# Editing a minibinder against a Pyramidobacter HTH hxlR-type protein

The target is an HTH hxlR-type domain-containing protein from Pyramidobacter.

Target sequence: MIPEDFAEKITFNRTWDLLSHRWKFYVVYLLGERPLRFGELRRLCAAVSRVTLTGYLRQLEQEGFISCHKLSEPALFAEYALTDLGRSALPLVRQLIAWGDEAD

Starting binder sequence: MKEELKRQVRELQDDLDDYFHDDRMPEEEKEKFVEIILERYLNLPAELVESALAIFEKRAEKFGEIDPFLDFIIRVLKRLLKEKQ

The two are predicted to dock like this:
């Protein structure tokens, strides 16, 4: 039986939002290797525009999966890293990628 | 050596993209950015700067209407090439 309030459950919605967005999912995967500057993420996600990528990064930060640290040396730039929550999602992200590679 | 040249192009590309994280940048920050790029990359061979320029010009074909910084980035790279003459 499907509960009537299934779609309203807050925990499922946040997890679902991450899993439903290919590029947000991929950003979490990339940051699992190390913190990355915006420029590095932009280069690695070349298929999307700067505006779209910036939007995804803002959403991931608002959702609590990543943090942003702005540095002034040598110029103003942003470095992104996984939060504890983002890192806790990383095993699932890696399993989905491994499963996708095997299914292909 | 080939890998070092590729690394230098990637670094220039990343620095150019990184500085324009924000949608708006005051003019004094733009001038600071130009100074940093010129200082850091003046000694990069011109053909490598041309490689980076081609990457951003191709991006402008795809994203030029929705990425407000591509025009400025292209002008910075052309200025860098001019300084090497």
């Amino acid at each position: 039986m499907i509960p009537e309030d299934f779609a309203e459950k807050i925990t499922f919605n946040r997890t679902w939002d991450l899993l439903s967005h290919r590029w947000k999912f991929y950003v979490v995967y990339l940051l699992g290797e190390r913190p990355l500057r915006f420029g590095e993420l932009r280069r690695l996600c070349a298929a999307v525009s700067r505006v779209t990528l910036t939007g995804y990064l803002r959403q991931l930060e608002q959702e609590g999966f990543i943090s942003c640290h702005k540095l002034s040396e040598p110029a103003l730039f942003a470095e992104y890293a996984l939060t504890d929550l983002g890192r806790s999602a990383l095993p699932l992200v890696r399993q989905l990628i491994a499963w996708g590679d095997e299914a292909d | 050596m080939k890998e070092e040249l590729k690394r230098q192009v990637r670094e220039l590309q990343d620095d150019l993209d990184d500085y324009f994280h924000d949608d708006r940048m005051p003019e004094e920050e733009k001038e600071k950015f130009v100074e940093i790029i010129l200082e850091r990359y003046l000694n990069l061979p011109a053909e490598l700067v041309e490689s980076a320029l081609a990457i951003f010009e191709k991006r402008a074909e795809k994203f030029g209407e929705i990425d407000p910084f591509l025009d400025f980035i292209i002008r910075v790279l052309k200025r860098l090439l001019k300084e090497k003459q």

Every structure and binding outcome here is a prediction from a modelled interface, not a measurement.

## Helix 1 and the helices behind it

Q: Binder R10, on helix 1, rests against target R43 despite their like charges, while binder R40 makes no steady contact. How would R10W with R40Q change the predicted interaction?

A: It would weaken it, so the starting design remains the template, the best design so far. The mutant has no reliable pose, and neither edit can be blamed alone.

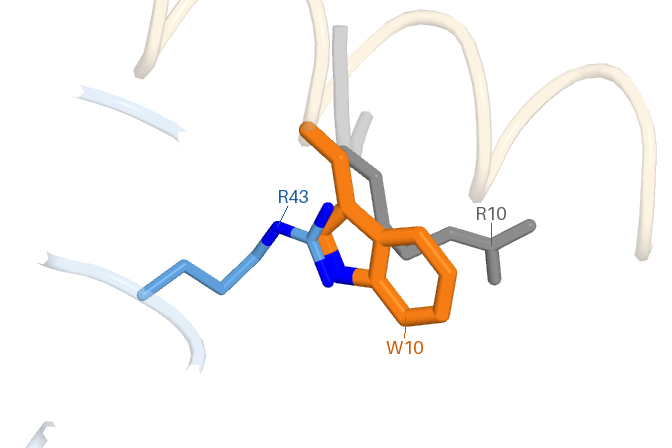
R10W beside target R43, with the mutant laid onto the template's pose, the old side chain gray, the new one orange and the target blue. The close-ups each come from a single predicted structure, whose polar contacts are dashed; the text counts only contacts that most of the models share.

Q: Binder D14 lies against target G39 and E40 and forms a salt bridge with R43. Which way does predicted affinity move with D14H?

A: Downward, and the placement becomes uncertain. Histidine removes a negative charge near target E40, but the salt bridge probably matters more.

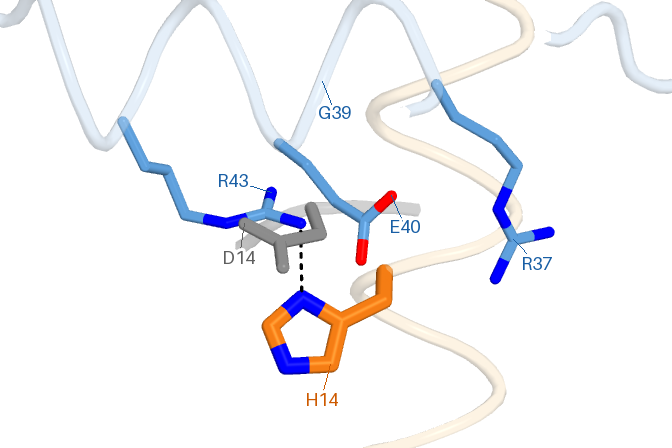
D14H with target R37, G39, E40 and R43.

Q: Binder E29 touches target L76, and binder I73 grazes target R50. Do E29Q and I73V leave predicted binding better or worse?

A: Neither; it looks about equal, and the template stays. Neither new residue holds a contact, though binder H21 gains a backbone hydrogen bond to target R50. The old contacts seem dispensable.

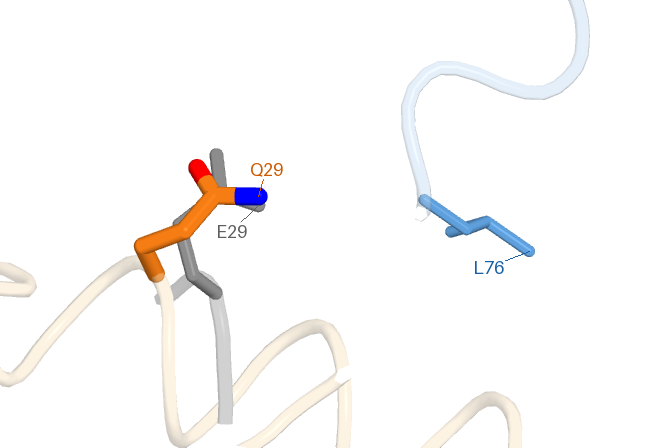
E29Q with target L76.

Q: Binder F20 only brushes target R50. How does F20Y affect the computed favourability of binding?

A: It goes down, with no dependable pose. So slight a contact does not explain the cost of one added hydroxyl.

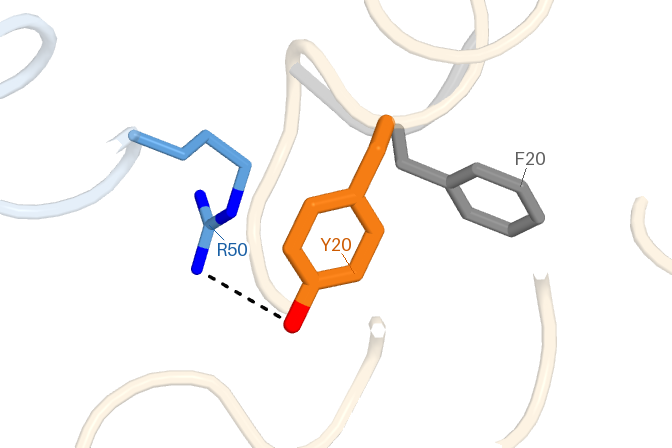
F20Y with target R50.

Q: Binder L38, on helix 2, has no lasting contact with the target. What would L38V do to the modelled interaction?

A: It would weaken it and leave the docking uncertain. Contacts offer no explanation, but the smaller, beta-branched valine may support the binder's helices less well.

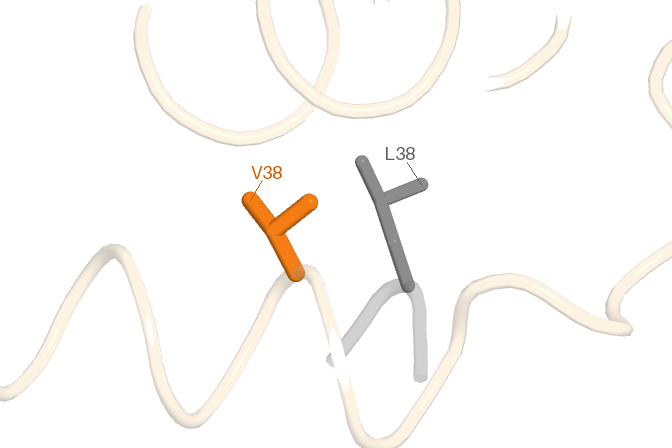
L38V, with no target residue close enough to draw.

## Around target R50, R37 and F77

Q: Binder D17 lies against target R42 and holds R50 through a salt bridge and a backbone hydrogen bond. Where does predicted affinity go with D17S?

A: Downward, and no clear pose emerges. Serine is short and neutral, so it probably cannot replace a carboxylate between two arginines.

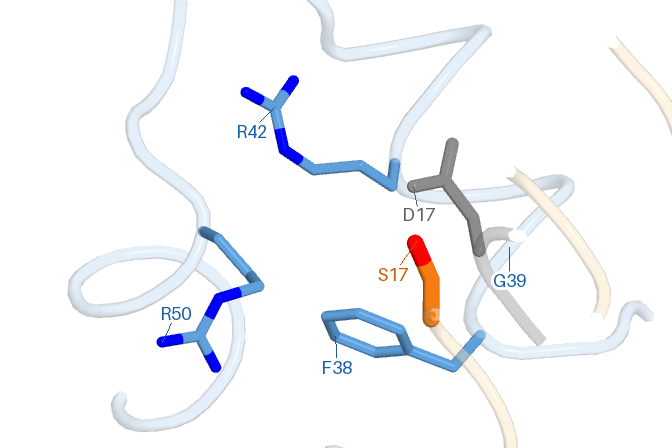
D17S with target F38, G39, R42 and R50.

Q: Binder D18 touches target F77, forms a salt bridge with R37 and hydrogen-bonds to the backbone of F38 and G39. Binder I36 skims target P74 and A75. Is predicted binding better or worse with D18L and I36Y?

A: Worse, with no trustworthy placement. Leucine cannot make aspartate's polar bonds, though the tyrosine could also contribute.

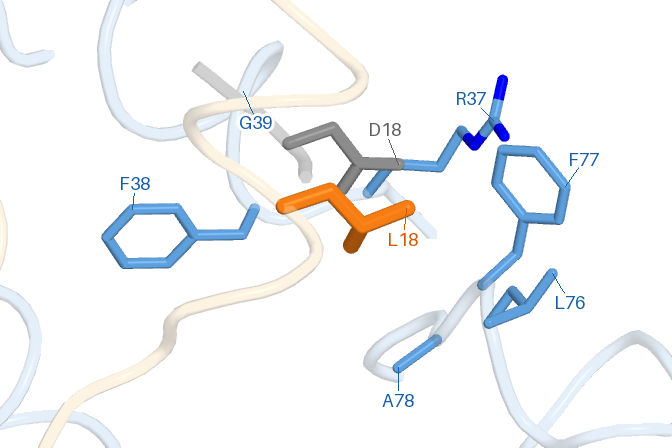
D18L with target R37, F38, G39, L76, F77 and A78.

Q: Binder I36 again starts in light contact with target P74 and A75. How does I36M alone affect computed favourability?

A: It is essentially unaffected, and the template stays. The flexible methionine reaches target F77, but that contact apparently adds little.

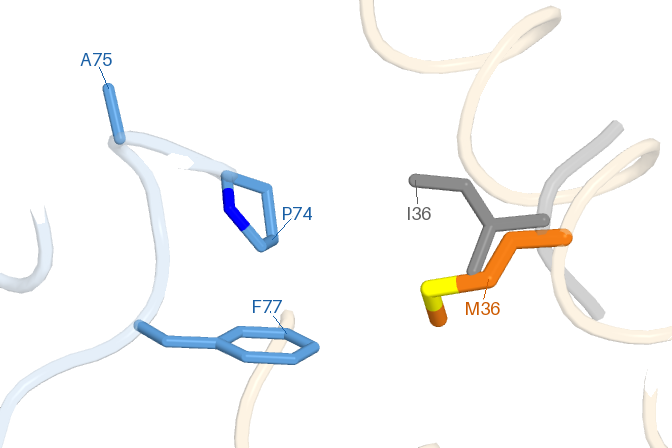
I36M with target P74, A75 and F77.

Q: Binder D18 ties target R37 to the neighbouring backbone at F38 and G39. How would D18V alone change the predicted interaction?

A: It would weaken it, leaving the pose unresolved. Like leucine, valine offers neither charge nor a side-chain hydrogen-bond acceptor, which suggests this pocket needs polar partners.

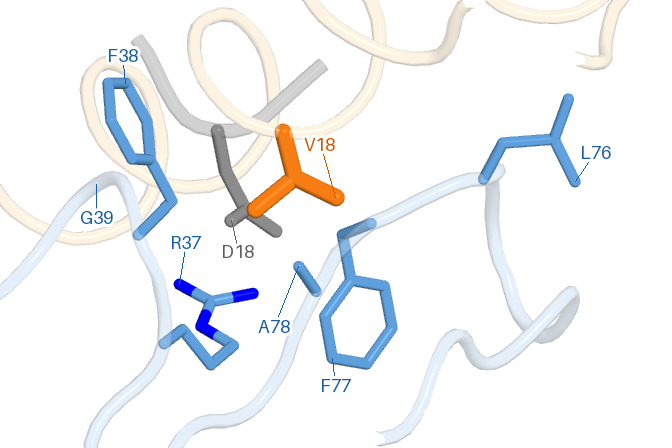
D18V laid onto the template's pose, with target R37, F38, G39, L76, F77 and A78.

## Target Y80 and the stretch from R42 to R50

Q: Binder H21 sits against target F38, A78 and Y80, hydrogen-bonding to Y80. Which way does predicted affinity move with H21Q?

A: Upward, and this mutant becomes the template. Glutamine keeps the F38 contact and the Y80 bond while touching fewer residues. Its flexible amide may fit more comfortably than a ring, though the contacts alone do not explain the gain.

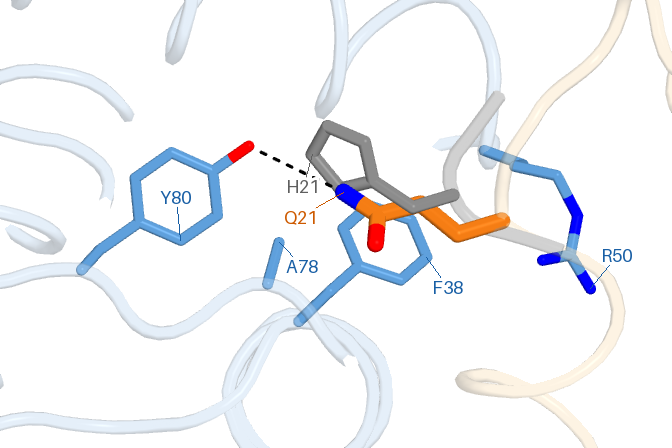
H21Q with target F38, R50, A78 and Y80.

Q: Binder F63, on helix 3, leans on target V48 and S49. Does F63L leave predicted binding better or worse than the template's?

A: Far worse, with no convincing pose. Leucine is also hydrophobic, but probably lacks the ring's reach and flat surface against this target loop.

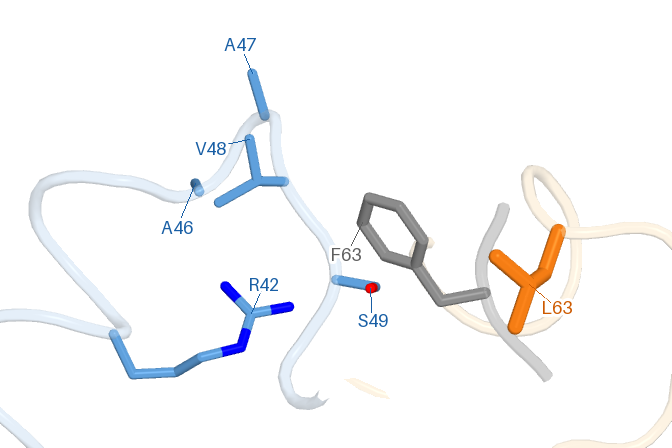
F63L laid onto the template's pose, with target R42, A46, A47, V48 and S49.

Q: Binder F63 still covers target V48 and S49. How does F63M affect computed favourability?

A: It goes down. Methionine holds no steady contact, and the binder shifts. Binder F20 now meets target R50, and binder D22 reaches target T54 and R58. Meanwhile binder Q13 leaves target R43, binder D17 loses its backbone bond to target R50, and binder D18 loses its bond to target F38. Both replacements suggest the aromatic ring helps seat the binder.

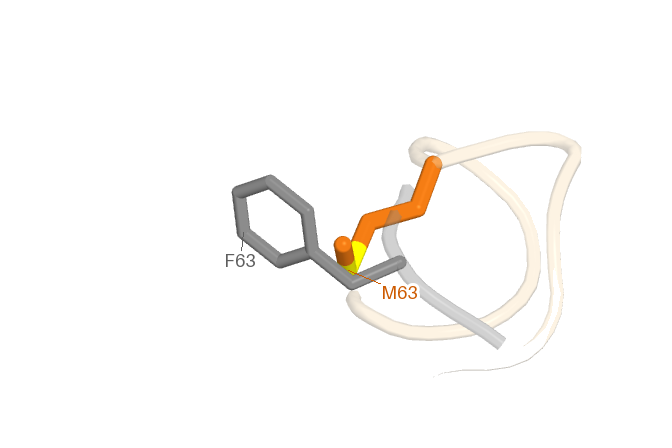
F63M, with the old binder laid onto the new pose and no target residue close enough to draw.

Q: Binder D17 touches target R42 and pairs with R50. What would D17E do to the predicted interaction?

A: It would weaken it greatly, and the docking becomes unreliable. Glutamate keeps the charge but adds one carbon. Together with D17S, this suggests the site needs a carboxylate at aspartate's exact reach.

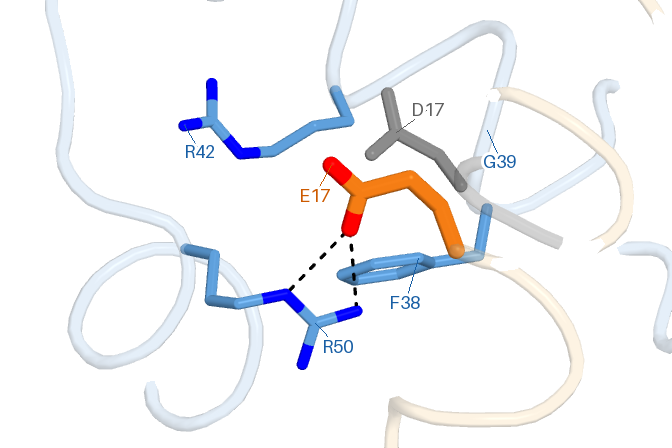
D17E with target F38, G39, R42 and R50.

Q: Binder R59 rests on target R42, close to the positive charges of both R42 and R50. Where does predicted affinity go with R59E?

A: Sharply downward, with no settled pose, although opposite charges might seem a better match. Arginines can stack, and binder R59 may also balance the binder's own D17 and D67, which glutamate would repel.

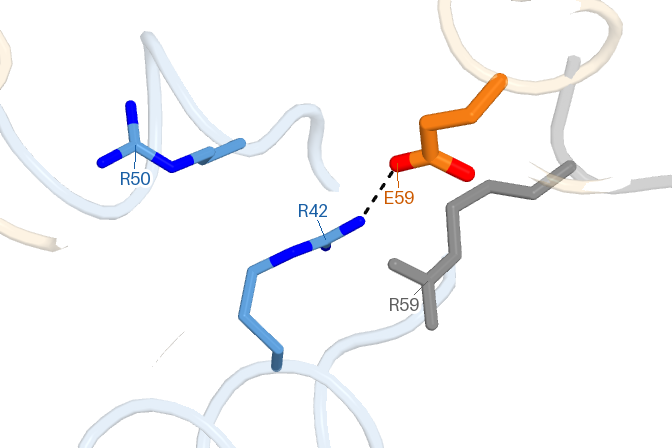
R59E with target R42 and R50.

## Along helix 1 and into the following loop

Q: Binder D15 forms a salt bridge with target R37. Is predicted binding better or worse with D15N?

A: Better, so this edit joins H21Q in the template. Asparagine hydrogen-bonds to target R37, while binder Q21 gains contact with target F77 and bonds to the backbone of L76 and A78. Binder D18 already pairs with target R37, so a neutral amide may ease the crowding of negative charges on helix 1.

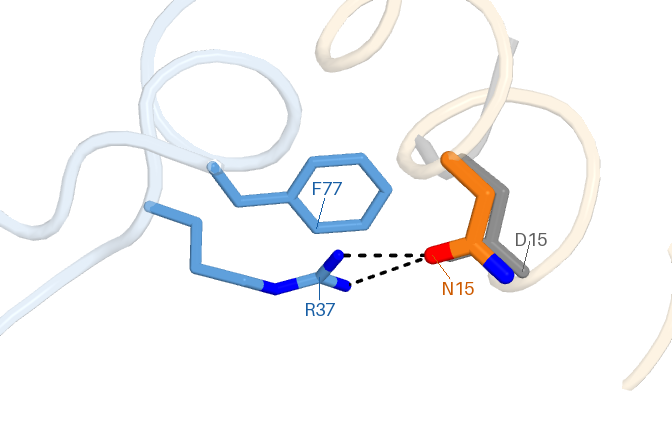
D15N with target R37 and F77.

Q: Binder D23, in the loop after helix 1, touches target T54 and forms a salt bridge with R58. Binder F69 lies against target R50. How do D23V and F69N together affect computed favourability?

A: It goes up, and both edits are kept. The valine settles against target R50 and V51, while the asparagine only grazes R50. Binder Q21 trades its contacts with target L76, F77 and A78 for the Y80 hydrogen bond. Nonpolar packing by valine may outweigh the lost salt bridge, but neither edit is tested alone.

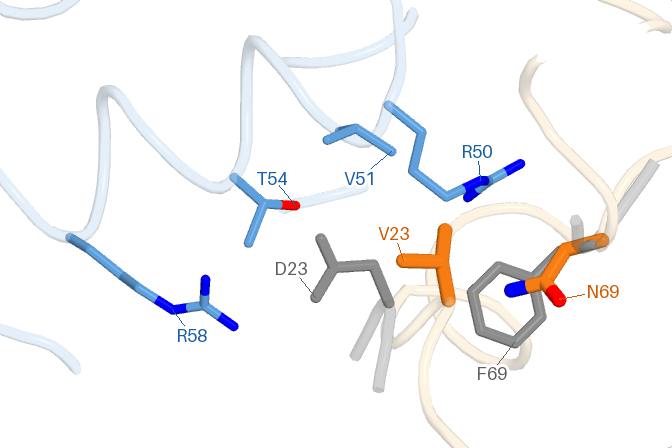
D23V and F69N with target R50, V51, T54 and R58.

## The whole interface

The best design carries D15N, H21Q, D23V and F69N. It is predicted to bind far better than the starting design, with a confidently modelled interface.

Final binder sequence: MKEELKRQVRELQDNLDDYFQDVRMPEEEKEKFVEIILERYLNLPAELVESALAIFEKRAEKFGEIDPNLDFIIRVLKRLLKEKQ

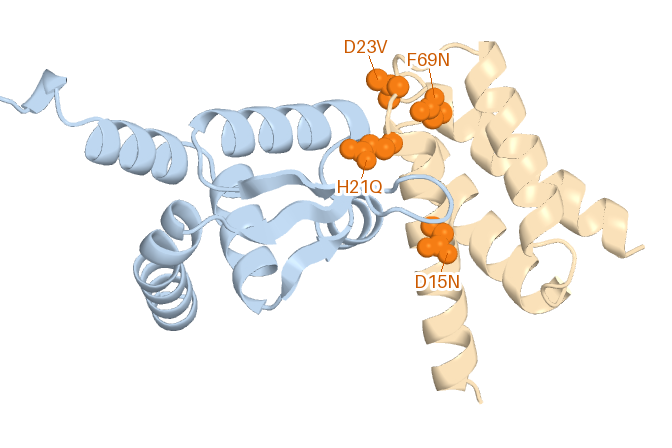
The final complex, with the target pale blue, the binder pale orange and the changed side chains as orange spheres.

The predictions favour three aspartates on binder helix 1: D14 for target R43, D17 for target R42 and R50, and D18 for target R37 and the backbone of F38 and G39. Binder D67 adds another salt bridge to target R50, though it is never varied. On helix 3, they favour aromatic F63 against target V48 and S49, and R59 over glutamate beside target R42.

Around that core, they favour neutral amides: binder N15 at target R37 and binder Q21 at target F38 and Y80. Binder V23, against target R50 and V51, is supported only together with N69.

The predictions argue against removing the core carboxylates, lengthening binder D17, or swapping binder F63 for leucine or methionine. Even modest edits with little or no target contact, such as F20Y and L38V, can be costly. This arginine-rich surface appears to want a few precisely placed negative charges, with neutral residues doing better at some of the other sites.